Target, the ribosomal processing cysteine protease Prp from Mycoplasmatota: MLAITFYAGGVKIEGHAFFAPKGDDIVCAAISGIVLGGLNWYDPKDLSIQRSERNNIFSFELKNSDYDKLVALQVIQTQIEAIAKVYPNYIKIIDNSRKIII

Starting design, an 88-residue minibinder: SERLRSVARDLMSAAQNEVEQVEERGLDGLKRELESAKNRYRARLLRFIASADDSDEGFRRMFAIMDELDAAFAAILRRHGARFAGDN

Computed backbone of the complex, before any changes:
Amino acid sequence: MLAITFYAGGVKIEGHAFFAPKGDDIVCAAISGIVLGGLNWYDPKDLSIQRSERNNIFSFELKNSDYDKLVALQVIQTQIEAIAKVYPNYIKIIDNSRKIII
Amino acid sequence: SERLRSVARDLMSAAQNEVEQVEERGLDGLKRELESAKNRYRARLLRFIASADDSDEGFRRMFAIMDELDAAFAAILRRHGARFAGDN
Repeated sequence: MLAITFYAGGVKIEGHAFFAPKGDDIVCAAISGIVLGGLNWYDPKDLSIQRSERNNIFSFELKNSDYDKLVALQVIQTQIEAIAKVYPNYIKIIDNSRKIII
Repeated sequence: SERLRSVARDLMSAAQNEVEQVEERGLDGLKRELESAKNRYRARLLRFIASADDSDEGFRRMFAIMDELDAAFAAILRRHGARFAGDN
């Protein structure tokens, strides 16, 4: 079970062993691949990364909100949401970045 | 139950942020309905967590409670002519 929280400038992933997914855990492997692969696009100085293997938490946050940085974040979010749609029993999305249209 | 509480805090923080978006727009009626629903489900969630463990079943039941809140928020928004971005 993964809980994935979206913020306007970041993502938090909680639950299952994100840092070392088992070889047969294709959901955890897919999420890890999306996030770690996507983070390689950024310059490390533009990221704040928090990780706790003890608590099974990985999160990152953008230090700046330049347009291209936000587009890359949206690509990561879109790919995570595509996986979550296929595996709704394994992933809960918590979207703090979602806007209300009135 | 500590992991349940961590995830529950994240779930309730998301609901609170949605209430605050509406508050910033001065829509007092909509704000009151969302906040009332949030408070009812927070109370229900806390009662559930008091007796739950960190098993997969515990997480599934917690998420089911929060899916009900998500549906309640969507219905409240629709009654006021509003919606979440990306919803039809």

The site ran across the target's strands, including Lys12, Glu14 and Lys92, and along its C-terminal tail from Asn96 to Ile102. The binder faced it with helices 1 and 3 and its own C-terminal loop. All structures and binding effects here were computed, not measured. Each round made one substitution in the parent, meaning the best design so far.

## Round 1: Ala85→Glu

Ala85, in the binder's terminal loop, made a backbone hydrogen bond with target Lys99 and lay against Lys99 and Ile101. The predicted consequence of glutamate was greatly weakened binding. The variant had no reliable docked position, possibly because a carboxylate was poorly tolerated beside the nonpolar Ile101.

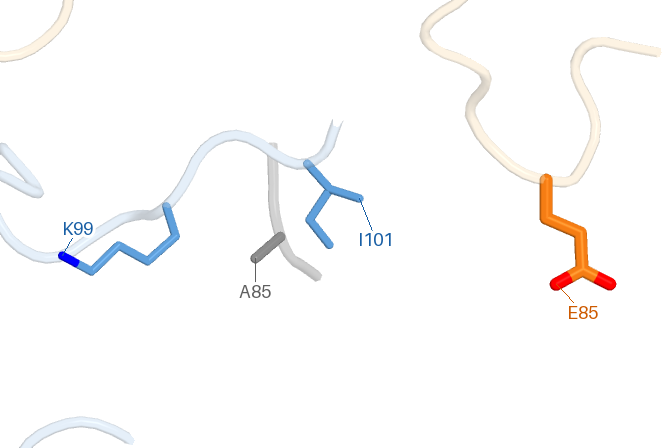
Ala85→Glu overlaid on the parent's pose, with the old side chain gray, the new one orange, and target Lys99 and Ile101 blue. The close-ups each come from a single predicted structure, whose polar contacts are dashed; the text counts only contacts that most of the models share.

## Round 2: Asp70→Gln

Asp70, on helix 3, formed a salt bridge with target Lys92. Grafting glutamine onto the parent sharply loosened its modelled grip, and no convincing complex emerged. An amide can hydrogen bond but cannot balance a lysine's charge, so the negative charge probably mattered.

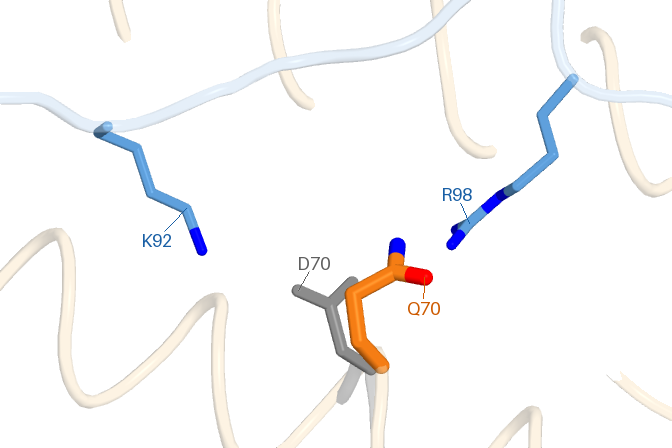
Asp70→Gln on the parent's pose, with target Lys92 and Arg98.

## Round 3: Arg83→Gln

Loop residue Arg83 paired its backbone with target Ile101 and also rested against it. Glutamine produced much weaker predicted binding, with no dependable placement. Since glutamine can make the same backbone bond, arginine's length or charge seems to have contributed.

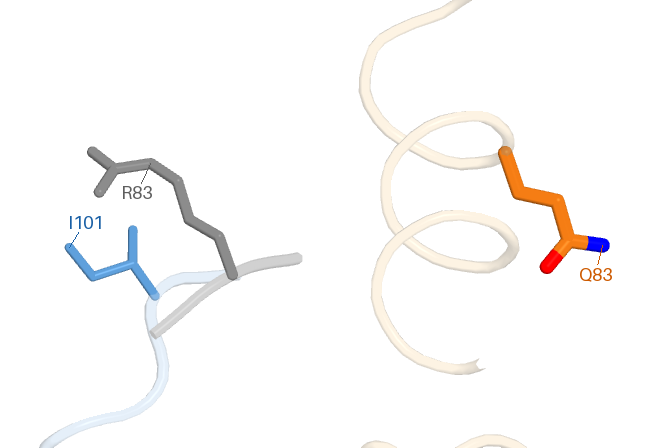
Arg83→Gln on the parent's pose, with target Ile101.

## Round 4: Gln21→Tyr

From helix 1, Gln21 hydrogen bonded to the backbone of target Arg98 and Ile100 and touched Lys99. With tyrosine, computed binding fell steeply and the binding mode became uncertain. A bulky ring probably could not reproduce the slim amide's bonding geometry.

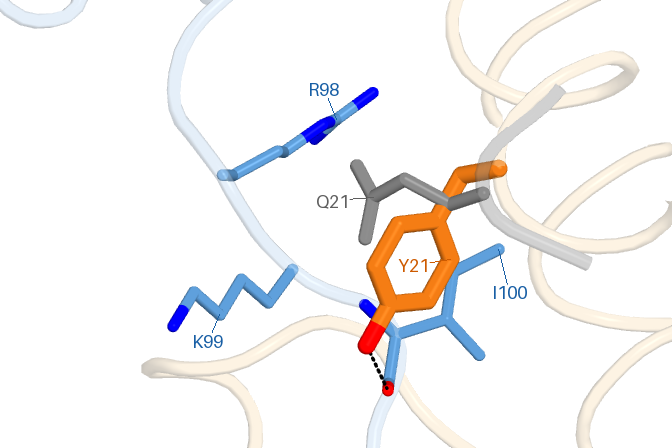
Gln21→Tyr with target Arg98, Lys99 and Ile100.

## Round 5: Leu30→Val

Leu30, on helix 2, had no consistent contact with the target. Putting valine there loosened the predicted grip. Valine made no lasting contact either, and binder Asn17 lost its hydrogen bond to target Asn96. The effect was presumably indirect, perhaps through valine's smaller size or lower helix propensity.

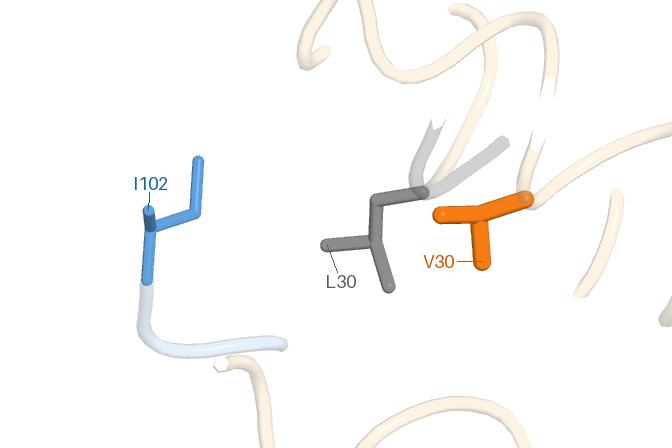
Leu30→Val with target Ile102.

## Round 6: Glu18→Asp

Glu18, on helix 1, formed a salt bridge with target Arg98. Aspartate produced tighter predicted binding, and this variant became the parent. The bridge remained, and the shorter side chain may have held it with less loss of flexibility. Binder Asn17 again lost its bond to target Asn96, so that loss alone was unlikely to explain round 5.

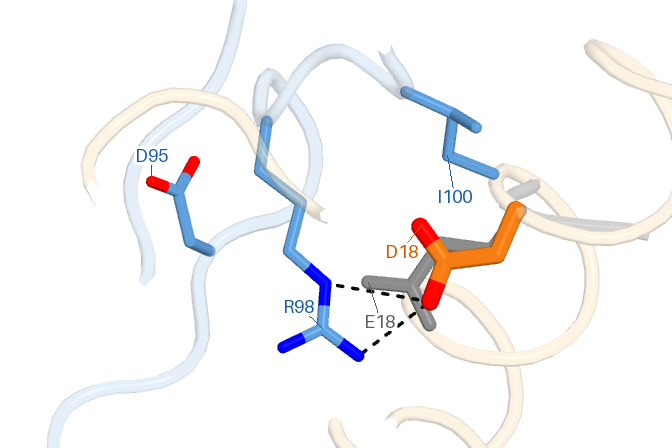
Glu18→Asp with target Asp95, Arg98 and Ile100.

## Round 7: Asp56→Glu

In the new parent, Asp56 on helix 3 only grazed target Met1. The consequence of glutamate was essentially preserved binding in the model. The longer side chain settled against Met1, apparently to little benefit, and was not kept.

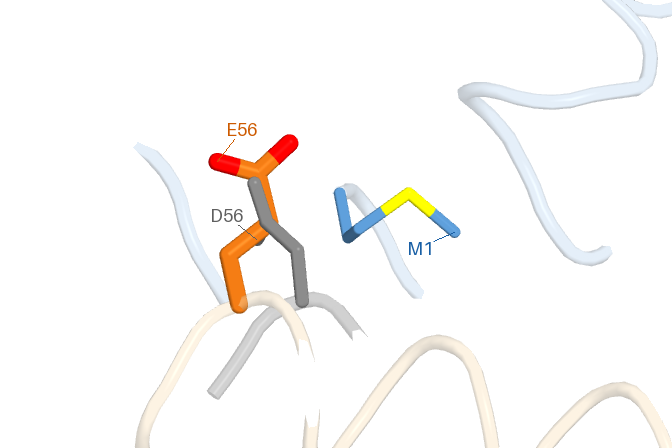
Asp56→Glu with target Met1.

## Round 8: Gly81→Trp

Gly81, in the terminal loop, made glancing contact with target Ile101 and Ile102. Introducing tryptophan greatly loosened the computed grip and left no trustworthy docking. The indole may have crowded the target's tail, or the loop may have needed glycine's backbone freedom.

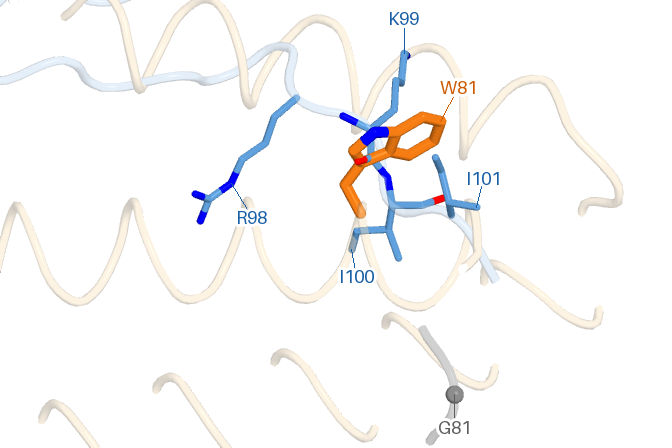
Gly81→Trp on the parent's pose, with target Arg98 through Ile101.

## Round 9: Ala82→Leu

Next along the loop, Ala82 sat against target Ile102. Leucine left predicted binding about the same and was not carried forward. It reached both Ile100 and Ile102, while binder Leu11 gained contact with target Lys92 and binder Asn17 regained its bond to Asn96. However, binder Ser13 and Ala14 lost their contacts with Asn96, and binder Arg25 stopped packing against Ile102. The gains and losses plausibly cancelled.

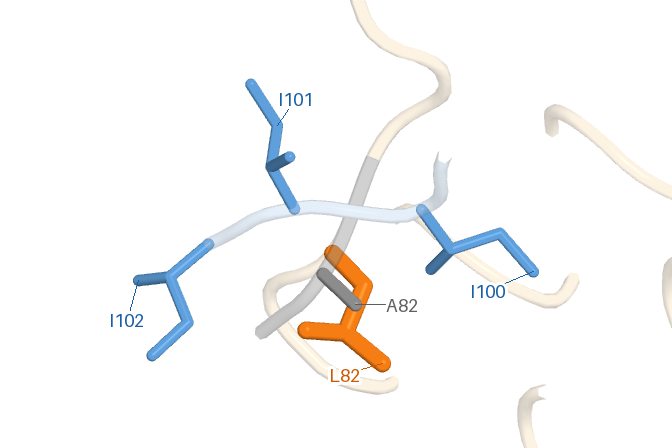
Ala82→Leu with target Ile100, Ile101 and Ile102.

## Round 10: Phe84→Leu

Phe84, in the same loop, lay against target Arg98 and Ile100. The predicted result of leucine was severely weakened binding, without a well-defined complex. Hydrophobicity alone seemed insufficient, as a flat ring can cover an arginine and an isoleucine in a way that leucine cannot.

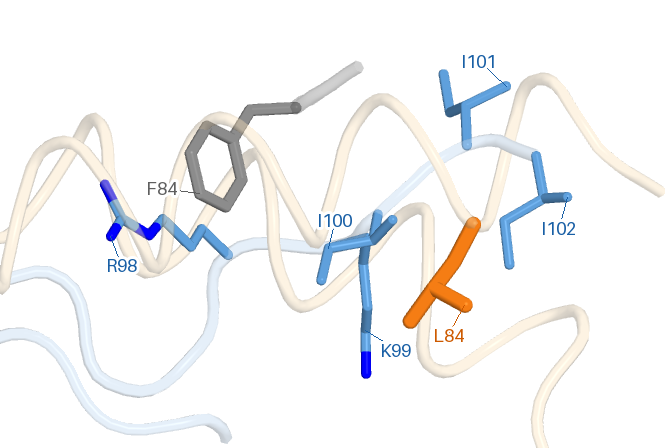
Phe84→Leu on the parent's pose, with target Arg98 through Ile102.

## Round 11: Arg3→Met

Arg3, early in helix 1, only brushed target Gly15, Asn55 and Asn56. Grafting methionine onto the parent improved its modelled grip, and the substitution was kept. Met3 packed against Asn56, probably because a flexible, uncharged side chain costs less to remove from water than arginine does.

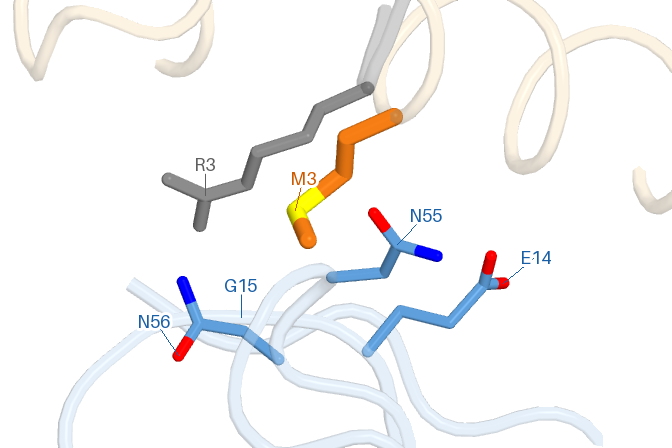
Arg3→Met with target Glu14, Gly15, Asn55 and Asn56.

## Round 12: Arg83→Ile

Binder Arg83 still held target Ile101 through backbone pairing and packing. Isoleucine produced far weaker computed binding and no credible placement. With both a polar and a nonpolar replacement faring badly, arginine's reach or charge looked important, though the contacts did not reveal which.

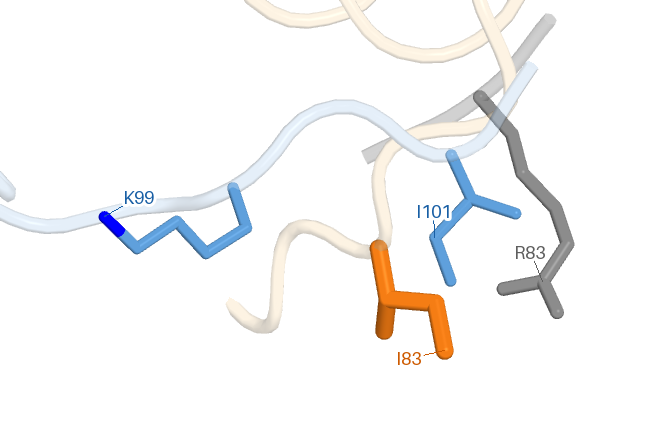
Arg83→Ile on the parent's pose, with target Lys99 and Ile101.

## Round 13: Asn17→His

In this parent, Asn17 on helix 1 lightly touched target Asn96 and Arg98. Changing it to histidine roughly preserved predicted binding, so the parent stayed. His17 lay against target Asn96 and Ser97, and binder Asp18 added packing with Arg98, but these extra contacts apparently contributed little.

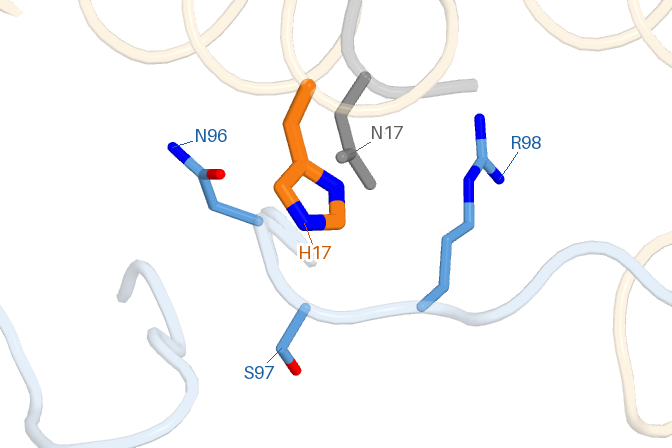
Asn17→His with target Asn96, Ser97 and Arg98.

## Round 14: Ala85→Leu

Binder Ala85 still bonded to the backbone of target Lys99 and touched Lys99 and Ile101. Adding leucine improved the predicted grip, giving a new parent. The backbone bond and packing partners were unchanged. Leucine likely covered Ile101 and the lysine's hydrocarbon stem more fully, which would also fit the poor showing of charged glutamate here.

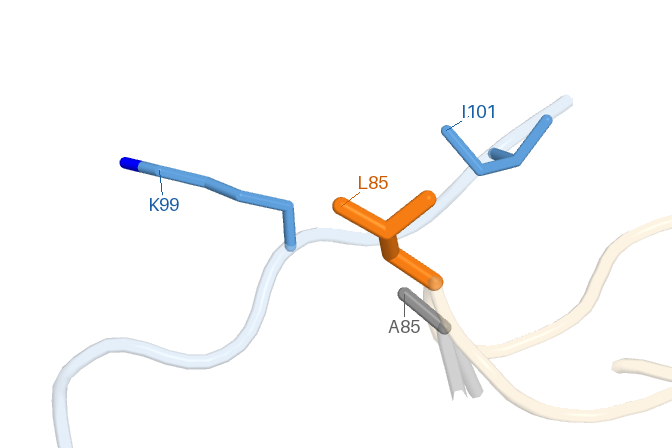
Ala85→Leu with target Lys99 and Ile101.

## Round 15: Asp67→Tyr

Asp67, on helix 3, shared target Lys92 with Asp70 as a salt-bridge partner. Tyrosine produced much weaker modelled binding, and the binder could not be placed reliably. Losing the charge was a likely cause, as in round 2, although the ring's bulk may have added to it.

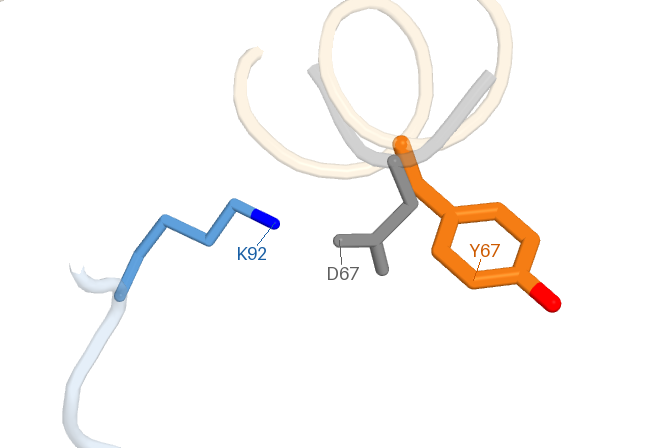
Asp67→Tyr on the parent's pose, with target Lys92.

## Round 16: Arg25→Leu

Arg25, late in helix 1, hydrogen bonded to the backbone of target Ile100 and leaned on Ile102. The consequence of leucine was a large drop in predicted binding, with no settled arrangement. Leucine's side chain cannot donate that hydrogen bond, which probably helped secure the tail.

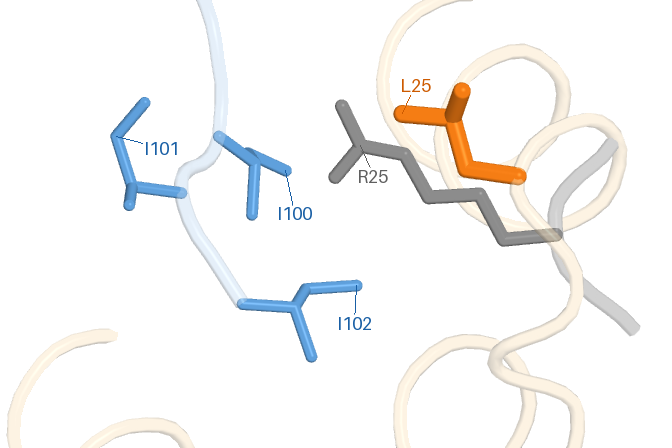
Arg25→Leu on the parent's pose, with target Ile100, Ile101 and Ile102.

## Round 17: Phe59→Gln

Phe59, on helix 3, rested against target Met1. Placing glutamine there loosened the computed grip. Gln59 still touched Met1, binder Asp10 gained a hydrogen bond to target Tyr7, and binder Phe63 reached target Asn89, but binder Met3 lost its packing with target Asn56. The polar side chain may have suited Met1 less well and let the binder shift.

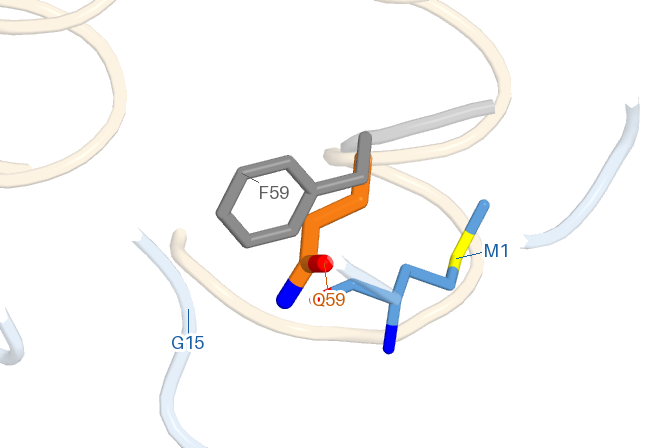
Phe59→Gln with target Met1 and Gly15.

## The final design and what the predictions favor

The best design carried Glu18→Asp, Arg3→Met and Ala85→Leu. It had a confidently modelled interface and was predicted to bind far better than the starting design.

Final sequence: SEMLRSVARDLMSAAQNDVEQVEERGLDGLKRELESAKNRYRARLLRFIASADDSDEGFRRMFAIMDELDAAFAAILRRHGARFLGDN

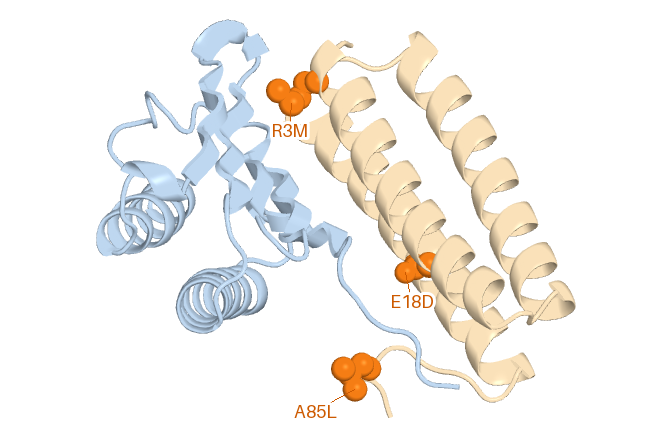
The whole final complex, with the target pale blue, the binder pale orange, and side chains that differ from the start as orange spheres.

The predictions favor a binder that holds the target's tail with both helix 1 and the terminal loop. On the helix, that means side chains that hydrogen bond to the tail's backbone, Gln21 and Arg25, and an acid at position 18 facing target Arg98, preferably aspartate. In the loop, it means backbone pairing at positions 83 and 85, with glycine at 81, arginine at 83, an aromatic ring at 84, and a nonpolar side chain such as leucine at 85.

Elsewhere, they favor acids at both binder positions 67 and 70 around target Lys92, a hydrophobic residue at 59 against target Met1, and methionine over arginine at 3 beside target Asn56. Extra contact from binder positions 17, 56 and 82 brought no clear predicted gain. The substitutions to avoid, by these predictions, are those that neutralize either partner of Lys92, remove hydrogen bonds to the tail, put bulk at 81 or an acid at 85, or trade Leu30 for valine behind the interface.